Client: Which surface of the target does this minibinder cover? The target is a DUF3467 domain-containing protein from Actinomycetes.

Target sequence: MTDEVPRQFEIEVPPDVVPGNYADFANVWHTSDVFVMDFVSLARPPQAGADADGNPVTIVPGRVVQRVRIPPQQVFELAKALTQQLEFWEQETGRRSGS

Starting binder, 84 residues: GKLKIIVPLPLEIIDDISPKVILSMAANLAKLKPVVKRRYGSDNIEVYVNLFVPRSVLKDDEEVKAVEDFAKKNFGVYLKIYLQ

Modelled complex:
């Protein structure tokens, strides 16, 4: 007979996390031991600039607003959850997210 | 007009970064082009990624140039690598 204390699992969302970060794009890459998701925002205002030849360009600043590291063991479940949510969203709205 | 997307990528947590990892990041960042096209309506888009890379990963300017050239040729991404 075991007298071990039962385990409890609680999920907390800290107040500073509740608003979240808006990202336009996720750059996903990996090393040997971890997958990394860099969430990039393009929300900063475009700026005037010049290229190497002096020709005018518009500079669009990209900012990593969040970096999340995921163990390789969880990547399949994340991809599955994203795919399922996308399918529900397309059915509910009649829209396609595109490719 | 030409749009130039500039993305500084911090590498501060990377213990086993390699040229392969750098190129993998570059390949994925090329996908910013359709996002920017949808937002701004322009096809004239260049993606720049600024990296500070230790000399333990890329030894000299010749290796830097090889990685930068590969990313430009194969992914259409302009890596700007600064050795530390």
């Amino acid at each position: 007979m075991t007298d071990e204390v039962p385990r409890q699992f609680e999920i907390e969302v800290p107040p500073d996390v509740v608003p979240g970060n808006y990202a336009d794009f996720a750059n996903v890459w990996h090393t040997s031991d971890v997958f990394v998701m860099d969430f990039v925002s393009l929300a900063r205002p475009p700026q005037a600039g010049a290229d190497a030849d002096g020709n005018p360009v518009t500079i669009v600043p990209g900012r990593v607003v969040q970096r999340v590291r995921i163990p390789p063991q969880q990547v399949f479940e994340l991809a599955k959850a994203l795919t399922q949510q996308l399918e529900f969203w397309e059915q509910e709205t009649g829209r396609r997210s595109g490719s | 007009g030409k749009l130039k997307i500039i993305v500084p990528l911090p590498l501060e947590i990377i213990d086993d970064i390699s040229p392969k990892v750098i190129l993998s990041m570059a390949a994925n960042l090329a996908k910013l082009k359709p996002v920017v096209k949808r937002r701004y309506g322009s096809d004239n888009i260049e993606v720049y990624v600024n990296l500070f890379v230790p000399r333990s990963v890329l030894k000299d300017d010749e290796e830097v140039k090889a990685v930068e050239d590969f990313a430009k040729k194969n992914f259409g991404v302009y890596l700007k690598i600064y050795l530390q």

Consultant: A surface made mostly of strands. The binder's first strand pairs with the backbone of target Thr58, Val60 and Gly62, while its first helix lies across target Phe25, Asn27 and Trp29. Salt bridges join binder Lys2 to target Asp51 and binder Arg39 to target Asp24. All structures and binding outcomes here are computed, with nothing measured.

Client: What does Leu3Ile do in the binder's first strand?

Consultant: It is predicted to stabilize the complex, so this mutant becomes the incumbent, the design on which further replacements are made. Leucine rests against target Thr58 and Val60, isoleucine against Val60 alone. Elsewhere, binder Val21 gains target His30, and binder Asn28 reaches target Phe25 and Ala26. Isoleucine's branch near the backbone favors strands, which may explain the benefit.

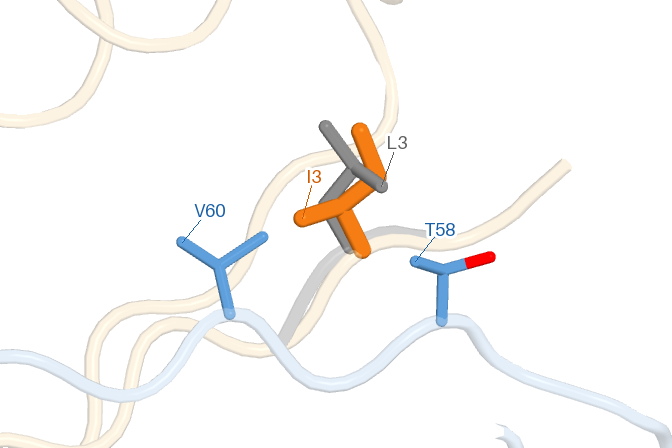
Leu3Ile beside target Thr58 and Val60, with the old side chain gray, the new one orange and target residues blue. In every panel, a dashed line is a polar contact in that particular model; some don't hold up in repeat predictions, and the text doesn't count them.

Client: And Leu32Trp, in the first helix?

Consultant: That replacement is predicted to destabilize the complex, so leucine stays. Tryptophan keeps leucine's contact with target Phe25 and adds Asn27 and Val40, but binder Asn28 and Lys31 both lose Phe25. The large ring may disturb its neighbors' fit even as it covers more target.

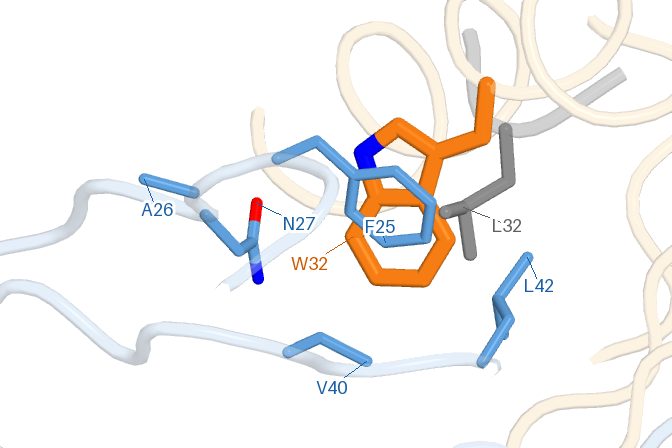
Leu32Trp with target Phe25, Ala26, Asn27, Val40 and Leu42.

Client: How about Asp16Glu, in the loop before that helix?

Consultant: Predicted stability is about the same, and the incumbent stands. Aspartate lies against target Thr31, whereas glutamate only grazes Thr31 and Ser32. Carrying the same charge on a longer side chain seems to offer nothing here.

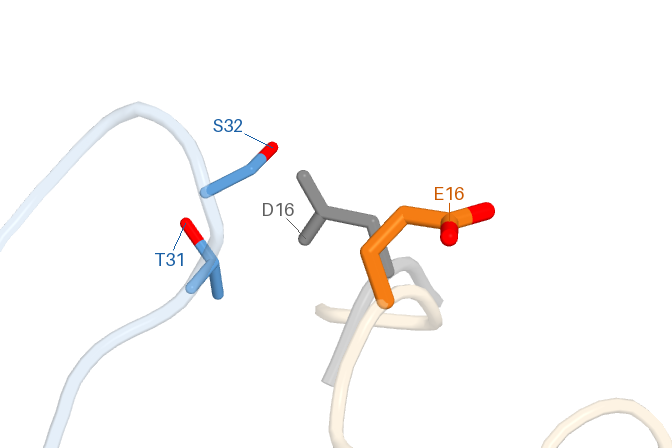
Asp16Glu near target Thr31 and Ser32.

Client: What happens with Leu29Asp, in the first helix?

Consultant: It is predicted to destabilize the complex severely and is dropped. Leucine sits against target Phe25 and Asn27. The mutant cannot be placed reliably on the target, so its contacts are unknown. A likely cause is the cost of removing water from a charged group where a hydrophobic side chain otherwise meets an aromatic ring.

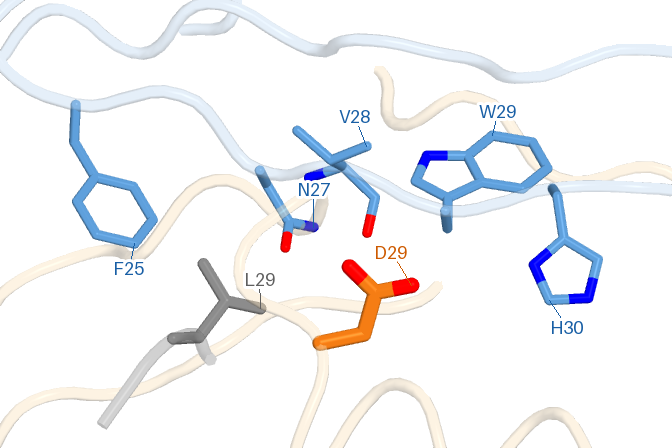
Leu29Asp laid onto the earlier design's pose, with target Phe25, Asn27, Val28, Trp29 and His30.

Client: What about Lys4Ile, in the first strand?

Consultant: The prediction hardly moves, and lysine remains. Either residue touches target Val57 and forms backbone hydrogen bonds with Thr58 and Val60. Those bonds need no particular side chain, which probably explains the tolerance.

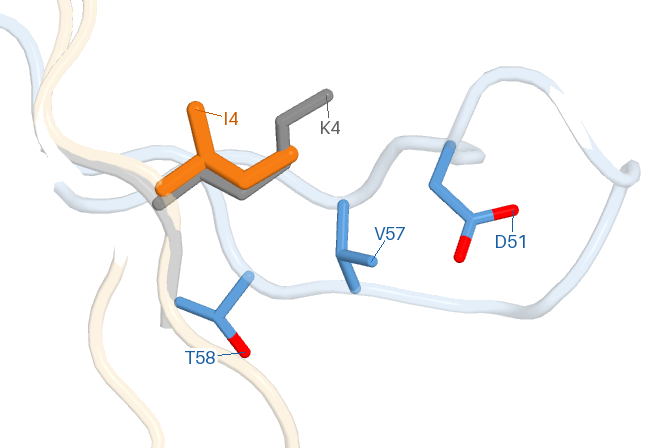
Lys4Ile with target Asp51, Val57 and Thr58.

Client: And Leu11His, in the loop after that strand?

Consultant: It comes out about level in predicted stability and is not adopted. Leucine leans on target Trp29, while histidine finds no lasting partner. Next door, binder Pro10 trades its backbone hydrogen bond to target Arg67 for packing against Val64 and Arg67, which might offset the loss.

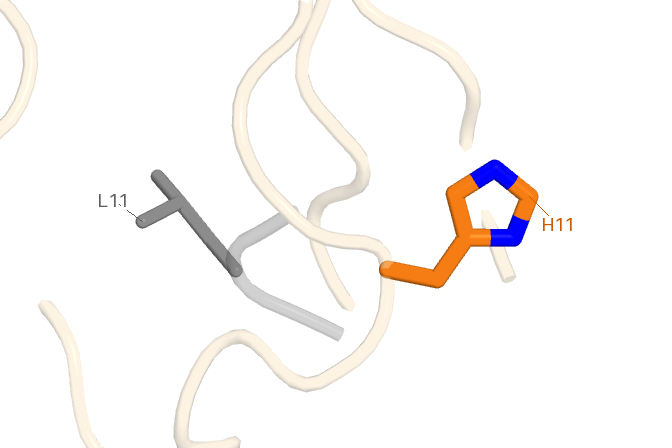
Leu11His with the old binder laid onto the new pose and no target residue close enough to draw.

Client: How does Leu32Tyr fare in the helix?

Consultant: Tyrosine is predicted to destabilize the complex, leaving the incumbent in place. It retains target Phe25 and adds a hydrogen bond to the backbone of Ala26. Yet binder Asn28 and Lys31 lose Phe25, just as with tryptophan, suggesting that a bulky aromatic at position 32 interferes with packing around that target ring.

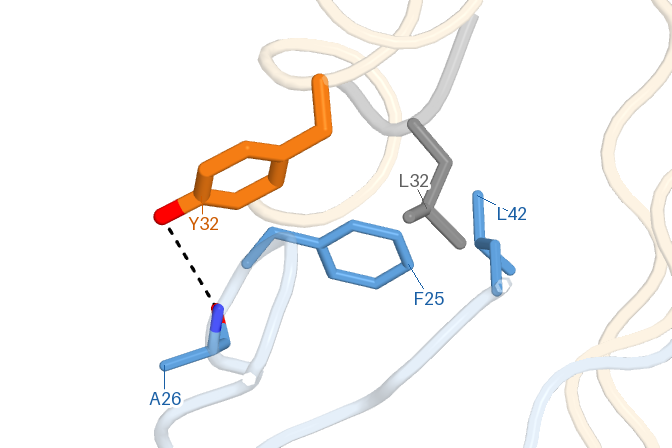
Leu32Tyr beside target Phe25, Ala26 and Leu42.

Client: What about Ile5Phe/Tyr40Phe, changing strand and helix together?

Consultant: The pair is predicted to destabilize the complex, and neither is kept. Binder Ile5 only brushes target Leu42 and Val60, while phenylalanine there meets Gly62. Binder position 40 holds target Pro46 and Val60 with or without its hydroxyl. Along the strand, binder Lys4 loses target Val57 and binder Ile6 loses target Ile59. Extra bulk could be shifting the strand, but the two replacements cannot be judged separately.

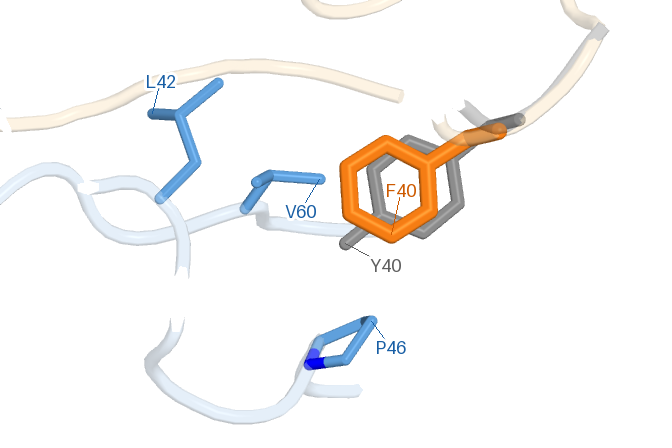
Tyr40Phe with target Leu42, Pro46 and Val60.

Client: And Lys31Gly, in the first helix?

Consultant: This mutant is predicted to stabilize the complex and takes over as incumbent. Lysine lies against target Phe25, which glycine scarcely reaches. However, binder Leu32 gains target Leu42, and binder Val35 gains target Asp24 and Leu42. Glycine usually weakens a helix, but removing the side chain may let this one settle better against the target.

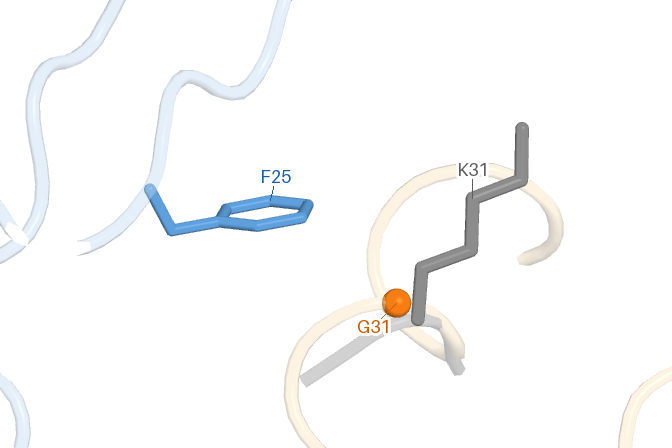
Lys31Gly beside target Phe25.

Client: What does Leu29Phe do in the same helix?

Consultant: It is predicted to stabilize the complex and is carried forward. In the incumbent, binder Leu29 touches target Asn27 but no longer Phe25; phenylalanine reaches both. Restoring that contact with an aromatic ring plausibly outweighs binder Asn28 letting go of target Phe25 and Ala26. Together with the aspartate mutant, this points to a preference for hydrophobic side chains here.

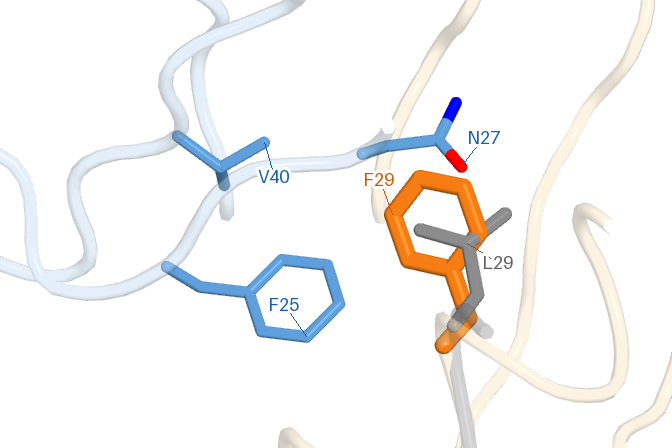
Leu29Phe with target Phe25, Asn27 and Val40.

Client: How about Leu11Val, in the loop?

Consultant: Valine is predicted to destabilize the complex, so Leu11 is retained. Both side chains meet target Trp29, and the contacts do not explain the result. Shorter reach alone is an unconvincing reason, since histidine gives up that contact in an earlier incumbent at little predicted cost.

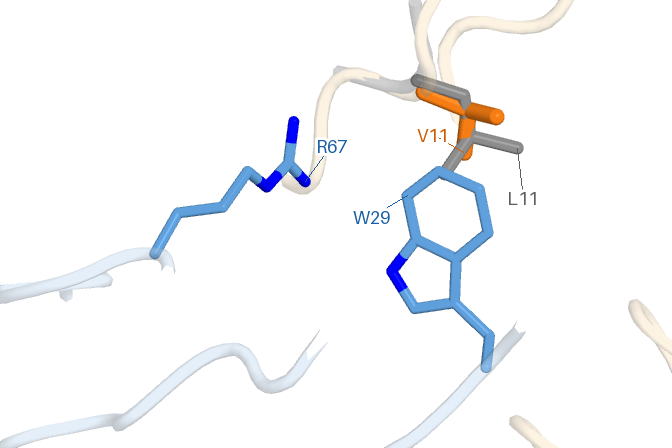
Leu11Val near target Trp29 and Arg67.

Client: And Leu32Asp, back in the helix?

Consultant: The replacement is predicted to destabilize the complex and is set aside. Leucine now spans target Phe25 and Leu42, while aspartate keeps no consistent contact. A short, charged group seems ill suited to that oily patch. With tryptophan and tyrosine also disfavored, the position appears to need moderate size as well as hydrophobicity.

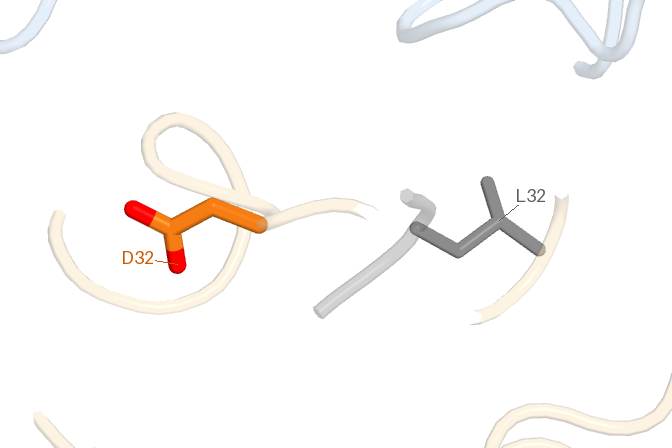
Leu32Asp with the old binder laid onto the new pose and no target residue near enough to show.

Client: What about Lys2Tyr, just before the first strand?

Consultant: It is predicted to destabilize the complex greatly, so lysine stays. Tyrosine preserves the contact with target Val57 and the backbone pairing with Thr58, but exchanges the salt bridge to Asp51 for a hydrogen bond and packing. Losing the positive charge near that acid may matter, though so modest a change in contacts does not fully account for so large an effect.

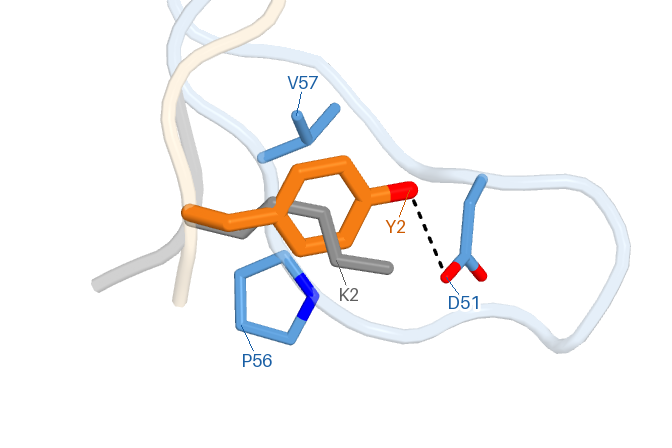
Lys2Tyr with target Asp51, Pro56 and Val57.

Client: What comes of Ile5Val, within the strand?

Consultant: Valine is predicted to stabilize the complex, giving a new incumbent. Like isoleucine, it only skims target Leu42 and Val60. The gains lie elsewhere: binder Val7 meets target Gly62, binder Asp16 meets target Thr31, and binder Asn28 bonds to the backbone of target Ala26. A smaller side chain may help the strand seat itself. Binder Lys2 loses its salt bridge here, so that bridge alone is unlikely to explain the Lys2Tyr result.

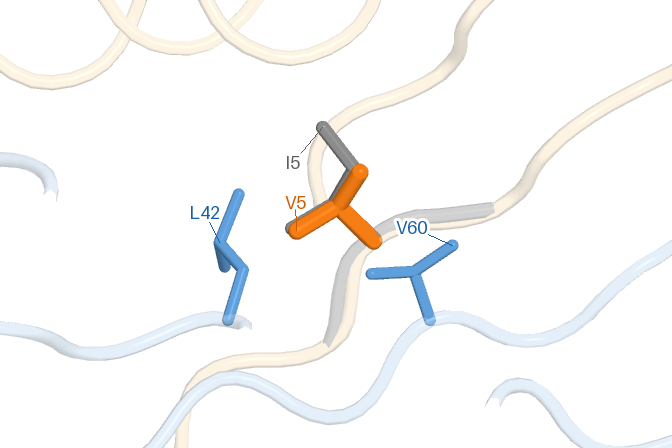
Ile5Val near target Leu42 and Val60.

Client: And Arg39Lys, in the first helix?

Consultant: Predicted stability is essentially unchanged, and arginine remains. Lysine keeps both the salt bridge to target Asp24 and the hydrogen bond to the backbone of Leu42, though not arginine's packing against Leu42. Either positive side chain appears able to serve.

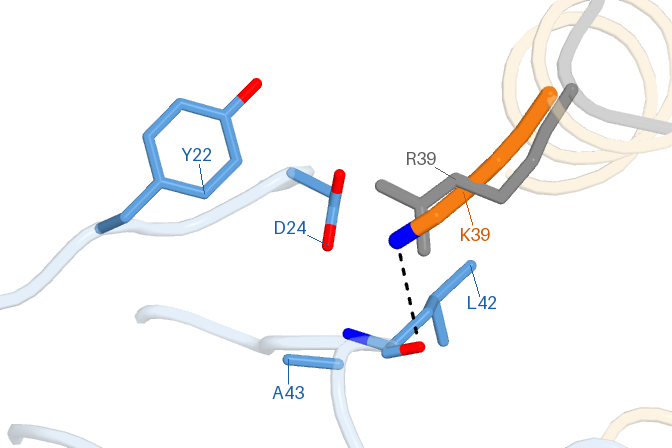
Arg39Lys with target Tyr22, Asp24, Leu42 and Ala43.

Client: How does Lys4Leu/Ile14Asp fare, in the strand and the following loop?

Consultant: Together they are predicted to stabilize the complex, and both enter the incumbent. Binder position 4 keeps its backbone pairing while its side chain moves from target Ile59 to Val57. Binder Ile14 touches target Thr31, whereas Asp14 has no regular partner. Instead, binder Asp15 settles against target Trp29 and Thr31, binder Asp16 moves away from the like charge of target Asp33, and the Lys2 salt bridge returns. A rearranged loop may contribute, but neither replacement can take the credit alone.

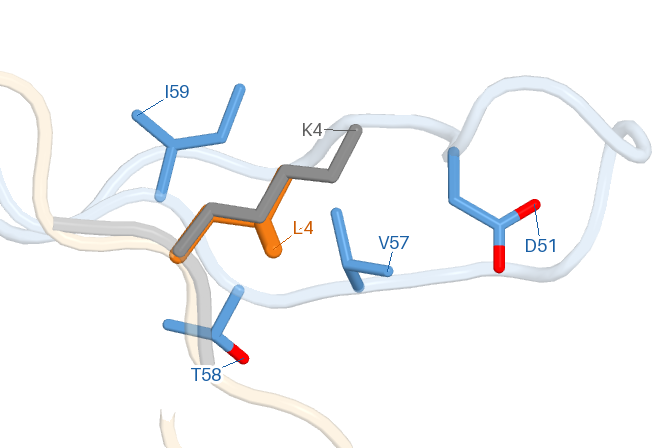
Lys4Leu with target Asp51, Val57, Thr58 and Ile59.

Client: What about Pro8Asp, in the first strand?

Consultant: It makes no appreciable difference to predicted stability, so proline stays. Both residues sit at the fringe of target Gly62 and Val64. Such light contact may be why aspartate is tolerated here, unlike at binder positions 29 and 32.

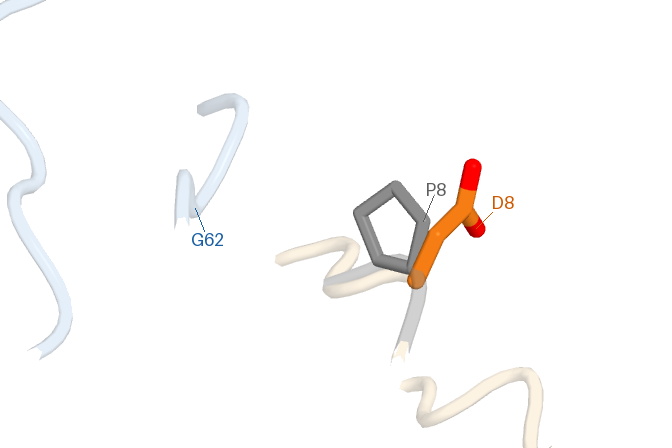
Pro8Asp near target Gly62.

Client: Which design is best overall?

Consultant: The incumbent carrying Leu3Ile/Lys4Leu/Ile5Val/Ile14Asp/Leu29Phe/Lys31Gly, which is predicted to form a far more stable complex than the starting binder.

Final sequence: GKILVIVPLPLEIDDDISPKVILSMAANFAGLKPVVKRRYGSDNIEVYVNLFVPRSVLKDDEEVKAVEDFAKKNFGVYLKIYLQ

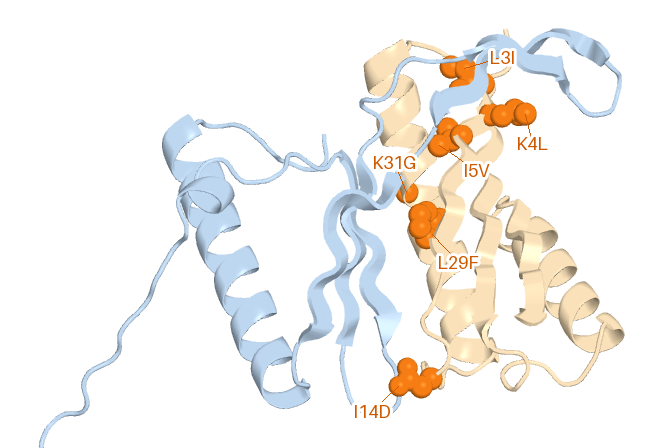
The whole final complex, with the target pale blue, the binder pale orange and side chains that differ from the start as orange spheres.

Client: So what does this target want from a binder?

Consultant: The predictions favor a strand paired with target Thr58, Val60 and Gly62 through the backbone of binder positions 2, 4 and 6. Between those, compact branched side chains do well: isoleucine at 3 and valine at 5. Position 4 accepts lysine, isoleucine or leucine. Positive residues face the target's acids, with lysine at binder position 2 near Asp51, and arginine or lysine at 39 against Asp24.

On the helix, they favor hydrophobic cover for target Phe25 and Leu42, with phenylalanine at binder position 29, leucine at 32 and glycine alongside at 31. Binder Tyr40 covers target Pro46 and Val60, while binder Leu11, Ile17 and Met25 gather around target Trp29. In the final loop, binder Asp15 forms a salt bridge with target Arg69, and binder Asp16 hydrogen bonds to target Ser32.

In the binder, the predictions argue most strongly against aspartate at 29 and tyrosine at 2. They also disfavor aspartate or large aromatics at 32, valine at 11, and the Ile5Phe/Tyr40Phe pair. On this surface, a side chain's added contacts need weighing against those its neighbors lose.